# Minibinder mutations against an alphaproteobacterial response regulator

The target was a response regulator from Alphaproteobacteria.

Target sequence: MNILHLRNRRILVVEDDYLIAEDLRHDLEQAGAIVVGPVPSVDKALRLLDANPAIDAAVLDVNLNGERSFPVAERLEAKAIPFLFATGYDLEDIQAQWRHVPVVTKPLQIALVARLLEQGRPA

Starting binder: MKKFKSLEEAEKELIKLAKKAYEEGNFYSGTSPLAKKVFKLFRQAKKQFGVEKWFRLFKKLSKIFKR

Folding the sequences together gives this model.
Amino acid sequence: MNILHLRNRRILVVEDDYLIAEDLRHDLEQAGAIVVGPVPSVDKALRLLDANPAIDAAVLDVNLNGERSFPVAERLEAKAIPFLFATGYDLEDIQAQWRHVPVVTKPLQIALVARLLEQGRPA
Amino acid sequence: MKKFKSLEEAEKELIKLAKKAYEEGNFYSGTSPLAKKVFKLFRQAKKQFGVEKWFRLFKKLSKIFKR
């Protein structure tokens, strides 16, 4: 499994649980990525997207402390930034418009994240 | 590196430390020495007990960090 695709990639992480967010940051940084965030909310994620034009990809929790992350997904699509949804044990209700987006159950494995985000990368 | 005797020991110790680190502030910035200790021990539990048991521990801890 080649995770070198993440080297020097700027990855937005949107996750409201501190320990899971920092665990993912650690794994991404070990793979050579630059982590933007982590941030725990839709509002903060949108602010980072607007302030950081060089975001290459995102990992987006479906639920952010009771708020759905779909407005962030809309902004990511508008900017043509590849992303994936992270969800808990249960498959969450994800609207039909997002069925094309990879969904990964937590706990996330970095090799799978790298592979799924690579597939969305422009050639 | 600390090794926990059991998942129950890890749970009790991490909950105690996480509450203290959260109460001190700056927990989400990751700059607090206590928050860094909590994170290191949390990853040690992952190595020691495996991802599935570790994720159950995370679920119990997550309530501490909600506002």

All structures and outcomes here were computed, and none was measured in an assay.

## Mutant 1

F58M and L61I changed the binder's third helix, where Phe58 contacted target Asp17 and Ile20, and Leu61 met target Leu19. Predicted binding held steady versus the starting design, which remained the template for further mutations. Met58 lay against Leu19 and Ile20, Ile61 lost steady contact, and binder Ser62 hydrogen-bonded to Asp17. These shifts may have balanced out.

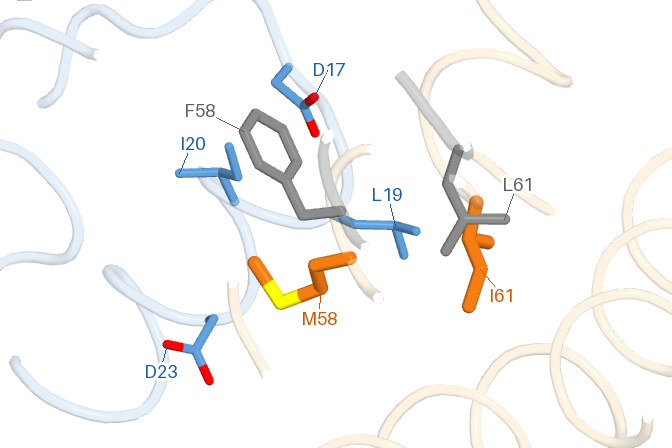
F58M and L61I near target Asp17, Leu19 and Ile20, with old side chains gray, new ones orange and target residues blue. Here and below, any dashes link polar atoms that lie close in one sampled model; the text goes by what most predictions agree on, which may be fewer bonds.

## Mutant 2

Y28N replaced a loop residue resting on target Tyr18, and S62R a third-helix residue grazing target Asp17. My read was a probable gain in predicted affinity, and this became the template. Asn28 only brushed Tyr18, while Arg62 formed a salt bridge with Asp17 and reached target Tyr89. Charge pairing may have helped, though neither mutation was tested alone.

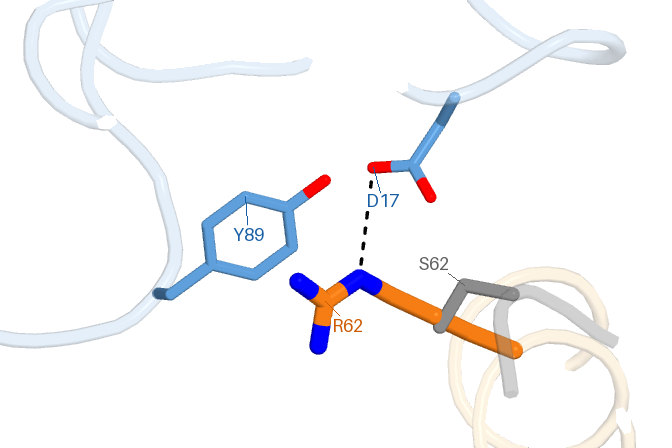
S62R with target Asp17 and Tyr89.

## Mutant 3

F55W enlarged a third-helix ring lying against target Ile20, Lys106 and Pro107. Carrying it, the binder was predicted to bind better, and it became the template. Trp55 kept the same partners, and its broader ring probably covered them more fully. The gain came despite losing Arg62's salt bridge and binder Trp54's contact with Ile20.

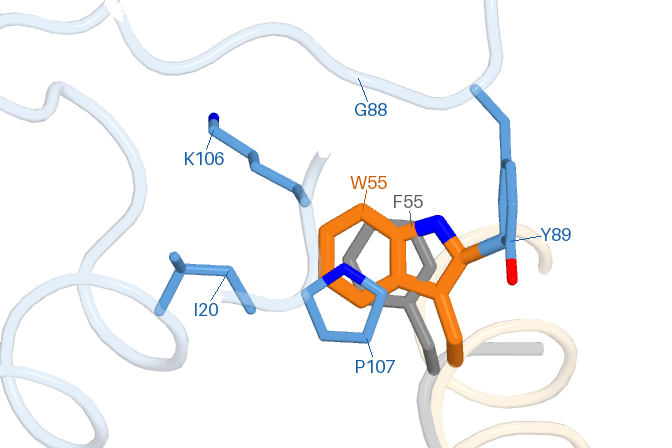
F55W with target Ile20, Lys106 and Pro107.

## Mutant 4

K46A removed a second-helix lysine paired with target Asp23 and Asp27, while F58M replaced the ring against target Asp17 and Ile20. As a result, much predicted affinity was lost, and the template stayed. The binder could not be placed reliably. Since Met58 had been tolerated in mutant 1, I suspected the missing salt bridges.

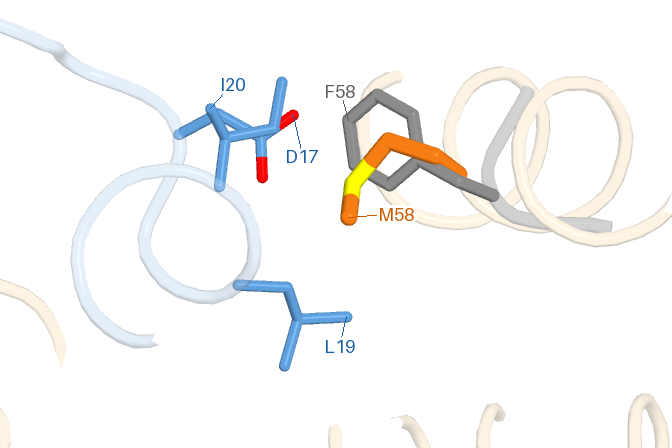
F58M with target Asp17, Leu19 and Ile20.

## Mutant 5

F39N, F42K and W55Y changed three binder aromatics. Phe39 touched target Tyr18, Leu19, Glu22 and Asp23; Phe42 touched Leu19 and Ile20; and Trp55 covered Ile20, Lys106 and Pro107. The combination appeared highly detrimental to predicted binding and was dropped. No dependable complex emerged. Placing a charged lysine against hydrophobic side chains may have been costly, but the effects were inseparable.

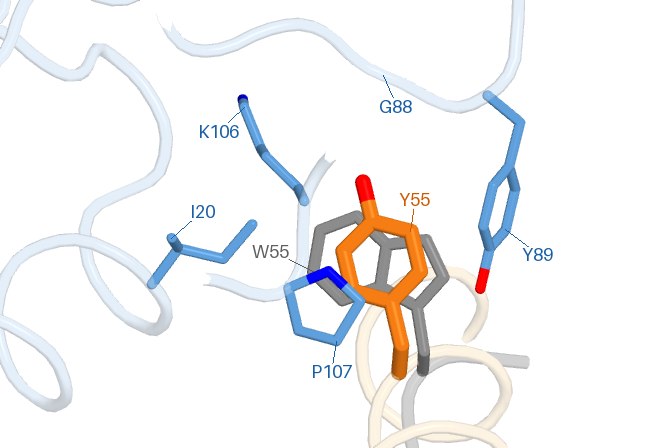
W55Y with target Ile20, Lys106 and Pro107.

## Mutant 6

A35M lengthened a second-helix residue that just reached target Tyr18. Modelled binding held steady, and the template was unchanged. Met35 settled against target Tyr18 and Leu19, and binder Asn28 gained backbone hydrogen bonds to Asp16 and Tyr18. Binder Phe27 lost contact with Tyr18 and Leu19, perhaps cancelling the benefit.

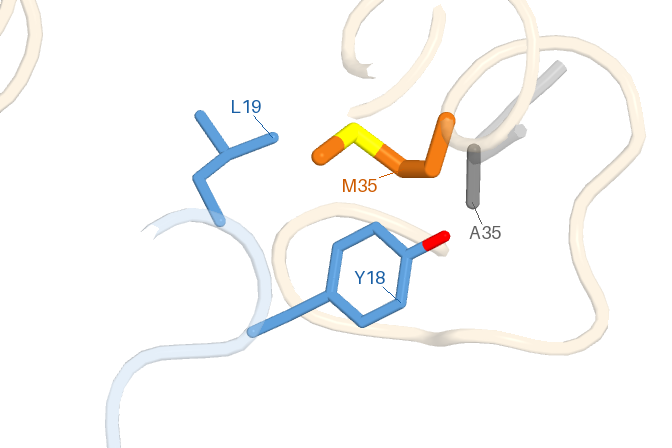
A35M with target Tyr18 and Leu19.

## Mutant 7

R43Y replaced a second-helix arginine that formed salt bridges with target Asp23 and Asp27 and a hydrogen bond with His26. W55E replaced the ring over target Ile20, Lys106 and Pro107. I read this as a large loss in predicted affinity, and kept the template. The binder's position became uncertain. Either losing the charge pairs or putting a carboxylate on a largely nonpolar patch could have been responsible.

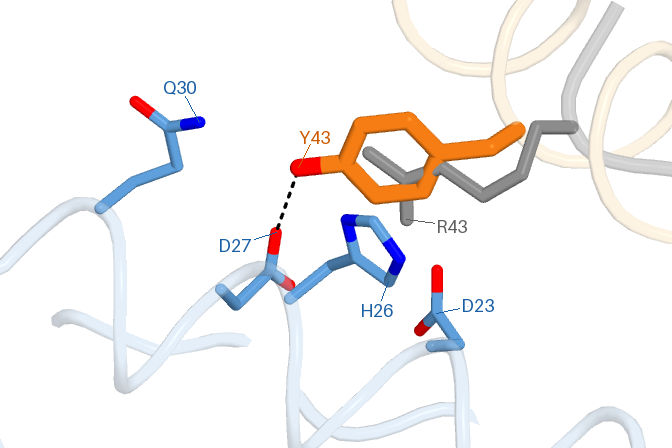
R43Y with target Asp23, His26 and Asp27.

## Mutant 8

R43N and K46Q neutralized both binder residues paired with target Asp23 and Asp27, while F65I changed one skimming target Leu19. Carrying all three, the binder was expected to bind far worse, and was set aside. The model gave no trustworthy placement. Neutral amides cannot form salt bridges, a plausible cause, although F65I may have contributed.

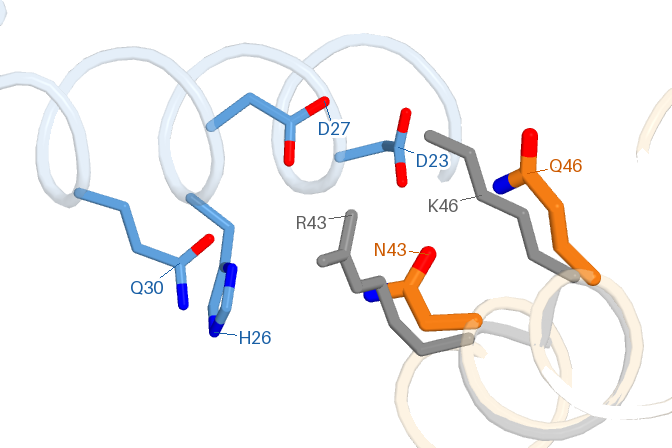
R43N and K46Q, laid onto the template's pose, with target Asp23, His26 and Asp27.

## Mutant 9

G30Y added a ring at a loop position grazing target Tyr18, and R43L replaced the partner of target Asp23, His26 and Asp27. Predicted affinity fell sharply as a result, so the template stood. Tyr30 reached target Tyr18 and Glu22, but Leu43 kept only its packing against His26. The added surface apparently could not replace arginine's polar interactions, though losing glycine's flexibility might also have hurt.

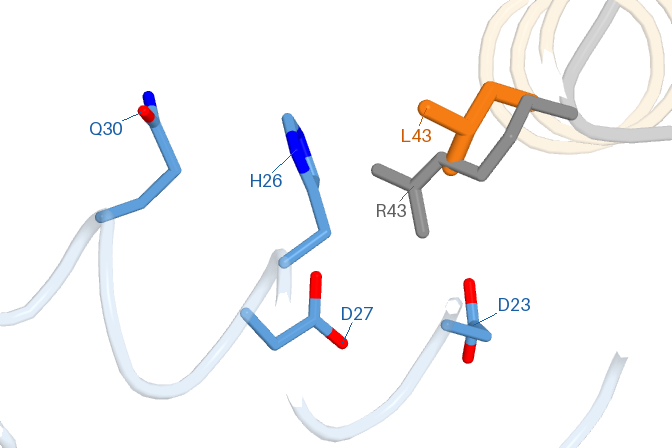
R43L with target Asp23, His26 and Asp27.

## Mutant 10

V38I and F39N altered second-helix neighbours: Val38 touched target Leu19, and Phe39 touched Tyr18, Leu19, Glu22 and Asp23. The pair appeared beneficial to predicted binding and entered the template. Ile38 stayed on Leu19, while Asn39 retained Tyr18 and Glu22. Isoleucine may have packed more snugly, or asparagine may have better suited the acidic surroundings. F39N was therefore unlikely to explain mutant 5 by itself.

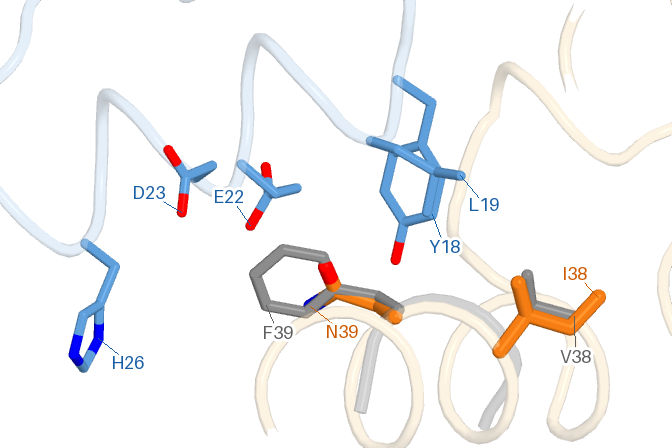
V38I and F39N with target Tyr18, Leu19, Glu22 and Asp23.

## Mutant 11

F42L replaced the second-helix ring against target Leu19. Computed binding deteriorated greatly versus the template, which was retained. Leu42 still touched Leu19, and binder Phe58 now did too, while binder Lys46 lost its packing against target Asp23. These modest changes explained little, but an aromatic ring may have filled the space better than leucine.

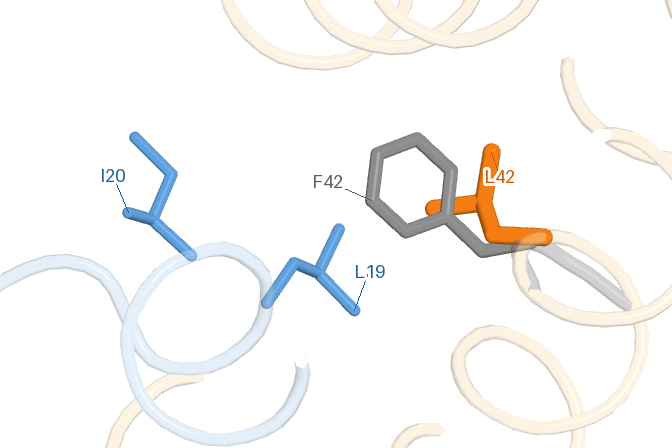
F42L with target Leu19 and Ile20.

## Mutant 12

A35M, F42Y and W54Q changed binder residues that respectively grazed target Tyr18, contacted Leu19 and leaned on Asp23. I read the result as a probable gain in predicted affinity, and it became the template. Met35 met Tyr18 and Leu19, Tyr42 spanned Leu19 and Asp23, and Gln54 hardly reached Asp23. Binder Arg67 gained bonds to target Asp16 and Asp17. Tyrosine plausibly suited this border between nonpolar and acidic surface, but the credit could not be divided.

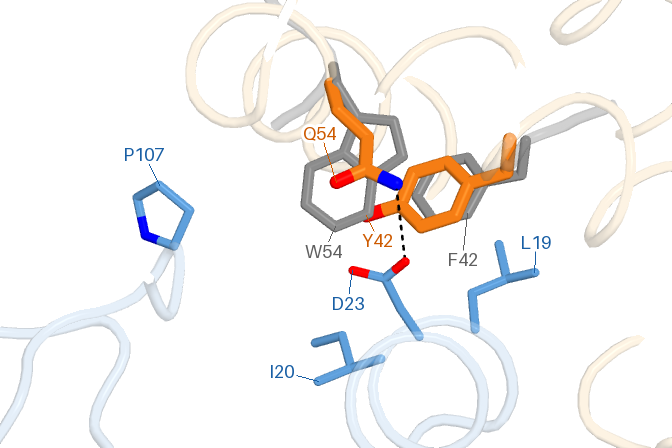
F42Y and W54Q with target Leu19, Ile20 and Asp23.

## Mutant 13

V51Q changed a third-helix residue against target Pro107. Carrying it, the binder was predicted to bind like the template, and it was not adopted. Gln51 kept Pro107 and hydrogen-bonded to the backbone of target Leu108. That bond may merely have replaced one with water.

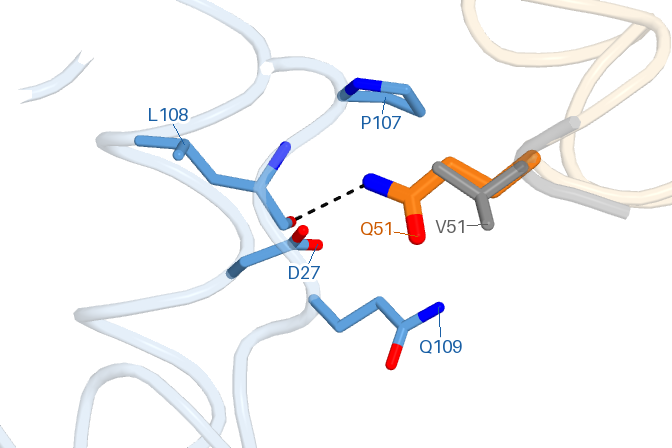
V51Q with target Pro107, Leu108 and Gln109.

## Mutant 14

Y22F changed a first-helix binder residue with no steady target contact, alongside V51Q at the Pro107 contact. Predicted affinity was neither gained nor lost, leaving the template in place. Phe22 also made no lasting contact, and Gln51 again bonded to target Leu108. The missing hydroxyl apparently mattered little.

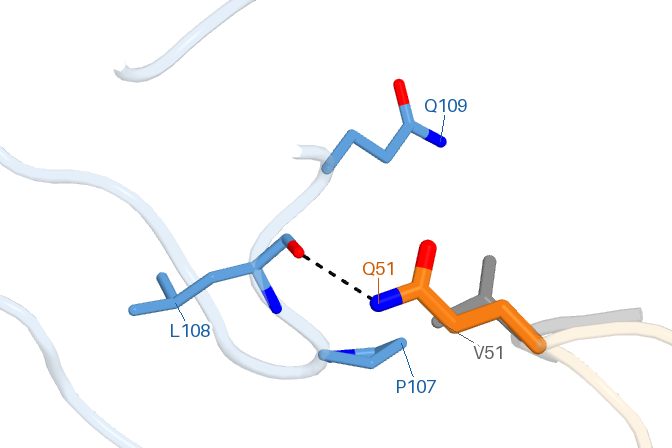
V51Q with target Pro107, Leu108 and Gln109.

## Mutant 15

E52A and Q54E changed third-helix residues, the first brushing target Pro107 and Gln109, the second Asp23. R67Y replaced the binder's terminal arginine, which formed salt bridges with target Asp16 and Asp17. The set appeared severely detrimental to predicted binding and was discarded. No reliable arrangement was found. Lost charge pairs or repulsion between Glu54 and Asp23 were both plausible causes.

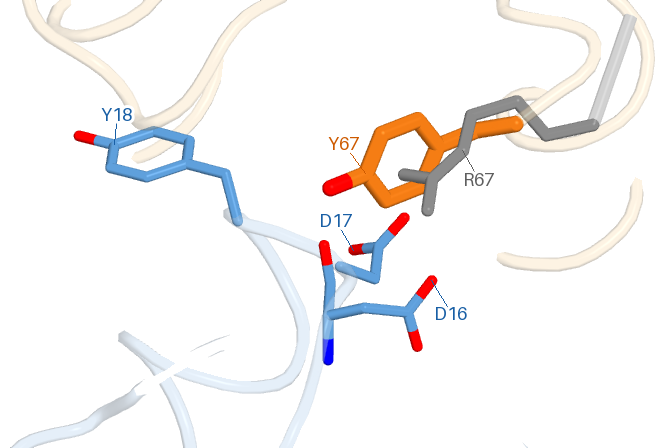
R67Y, laid onto the template's pose, with target Asp16, Asp17 and Tyr18.

## Mutant 16

M35V shortened the binder side chain against target Tyr18 and Leu19. Predicted binding deteriorated steeply, and the template stayed. Val35 kept only Tyr18, and binder Arg67 lost its bonds to target Asp16 and Asp17. Alanine had served here earlier, so size alone was a weak explanation. Valine's branching near the backbone may have disturbed the helix or its seating.

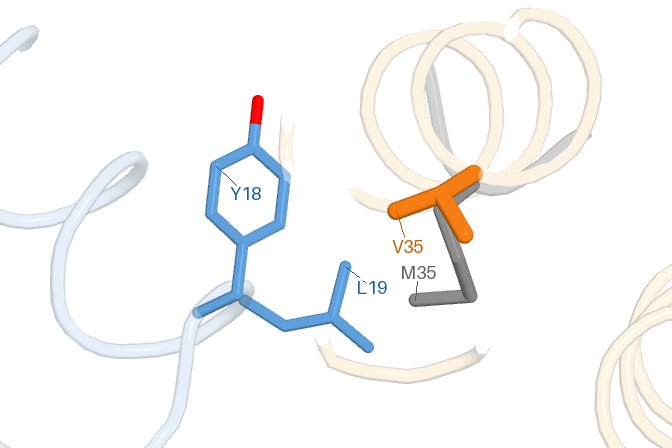
M35V with target Tyr18 and Leu19.

## Mutant 17

Q54K put a positive charge at a binder position just touching target Asp23. My read was a large loss in predicted affinity, so the template was kept. The binder had no well-defined placement. The contacts did not explain this, since lysine might have been expected to suit a nearby aspartate.

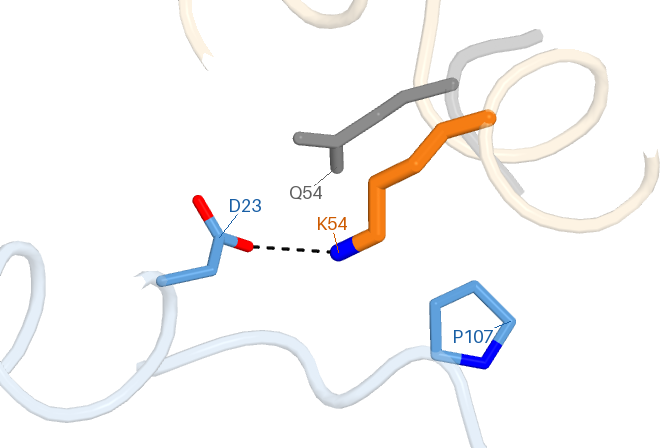
Q54K with target Asp23 and Pro107.

## The resulting design

Mutant 12 was best overall, with a confidently modelled interface and far better predicted binding than the start. It carried Y28N, A35M, V38I, F39N, F42Y, W54Q, F55W and S62R.

Final binder: MKKFKSLEEAEKELIKLAKKAYEEGNFNSGTSPLMKKINKLYRQAKKQFGVEKQWRLFKKLRKIFKR

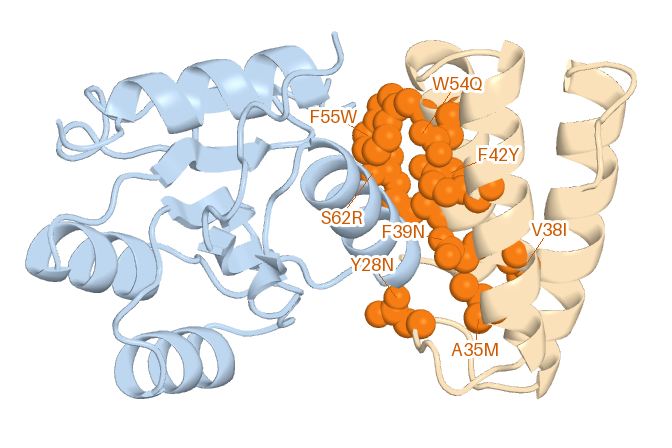
The final complex, with the target pale blue, the binder pale orange and side chains differing from the start as orange spheres.

## What this target wants

The predictions favored nonpolar cover for target Tyr18, Leu19 and Ile20, supplied by binder Met35, Ile38, Phe58 and an aromatic ring at 42. They preferred tryptophan to phenylalanine at binder position 55, across target Ile20, Lys106 and Pro107.

Around that patch, they favored positive charges facing the target's aspartates: binder Arg43 and Lys46 at Asp23 and Asp27, and Arg67 at Asp16 and Asp17. Every mutant removing one was predicted to bind far worse, though always with other mutations present. Asparagine suited binder position 28, where it bonded to the target backbone, and position 39, while 51 accepted valine or glutamine.

The clearest substitutions to avoid, each tested alone, were leucine at binder position 42, valine at 35 and lysine at 54. Neither an extra hydrogen bond nor an apparently complementary charge guaranteed a predicted gain.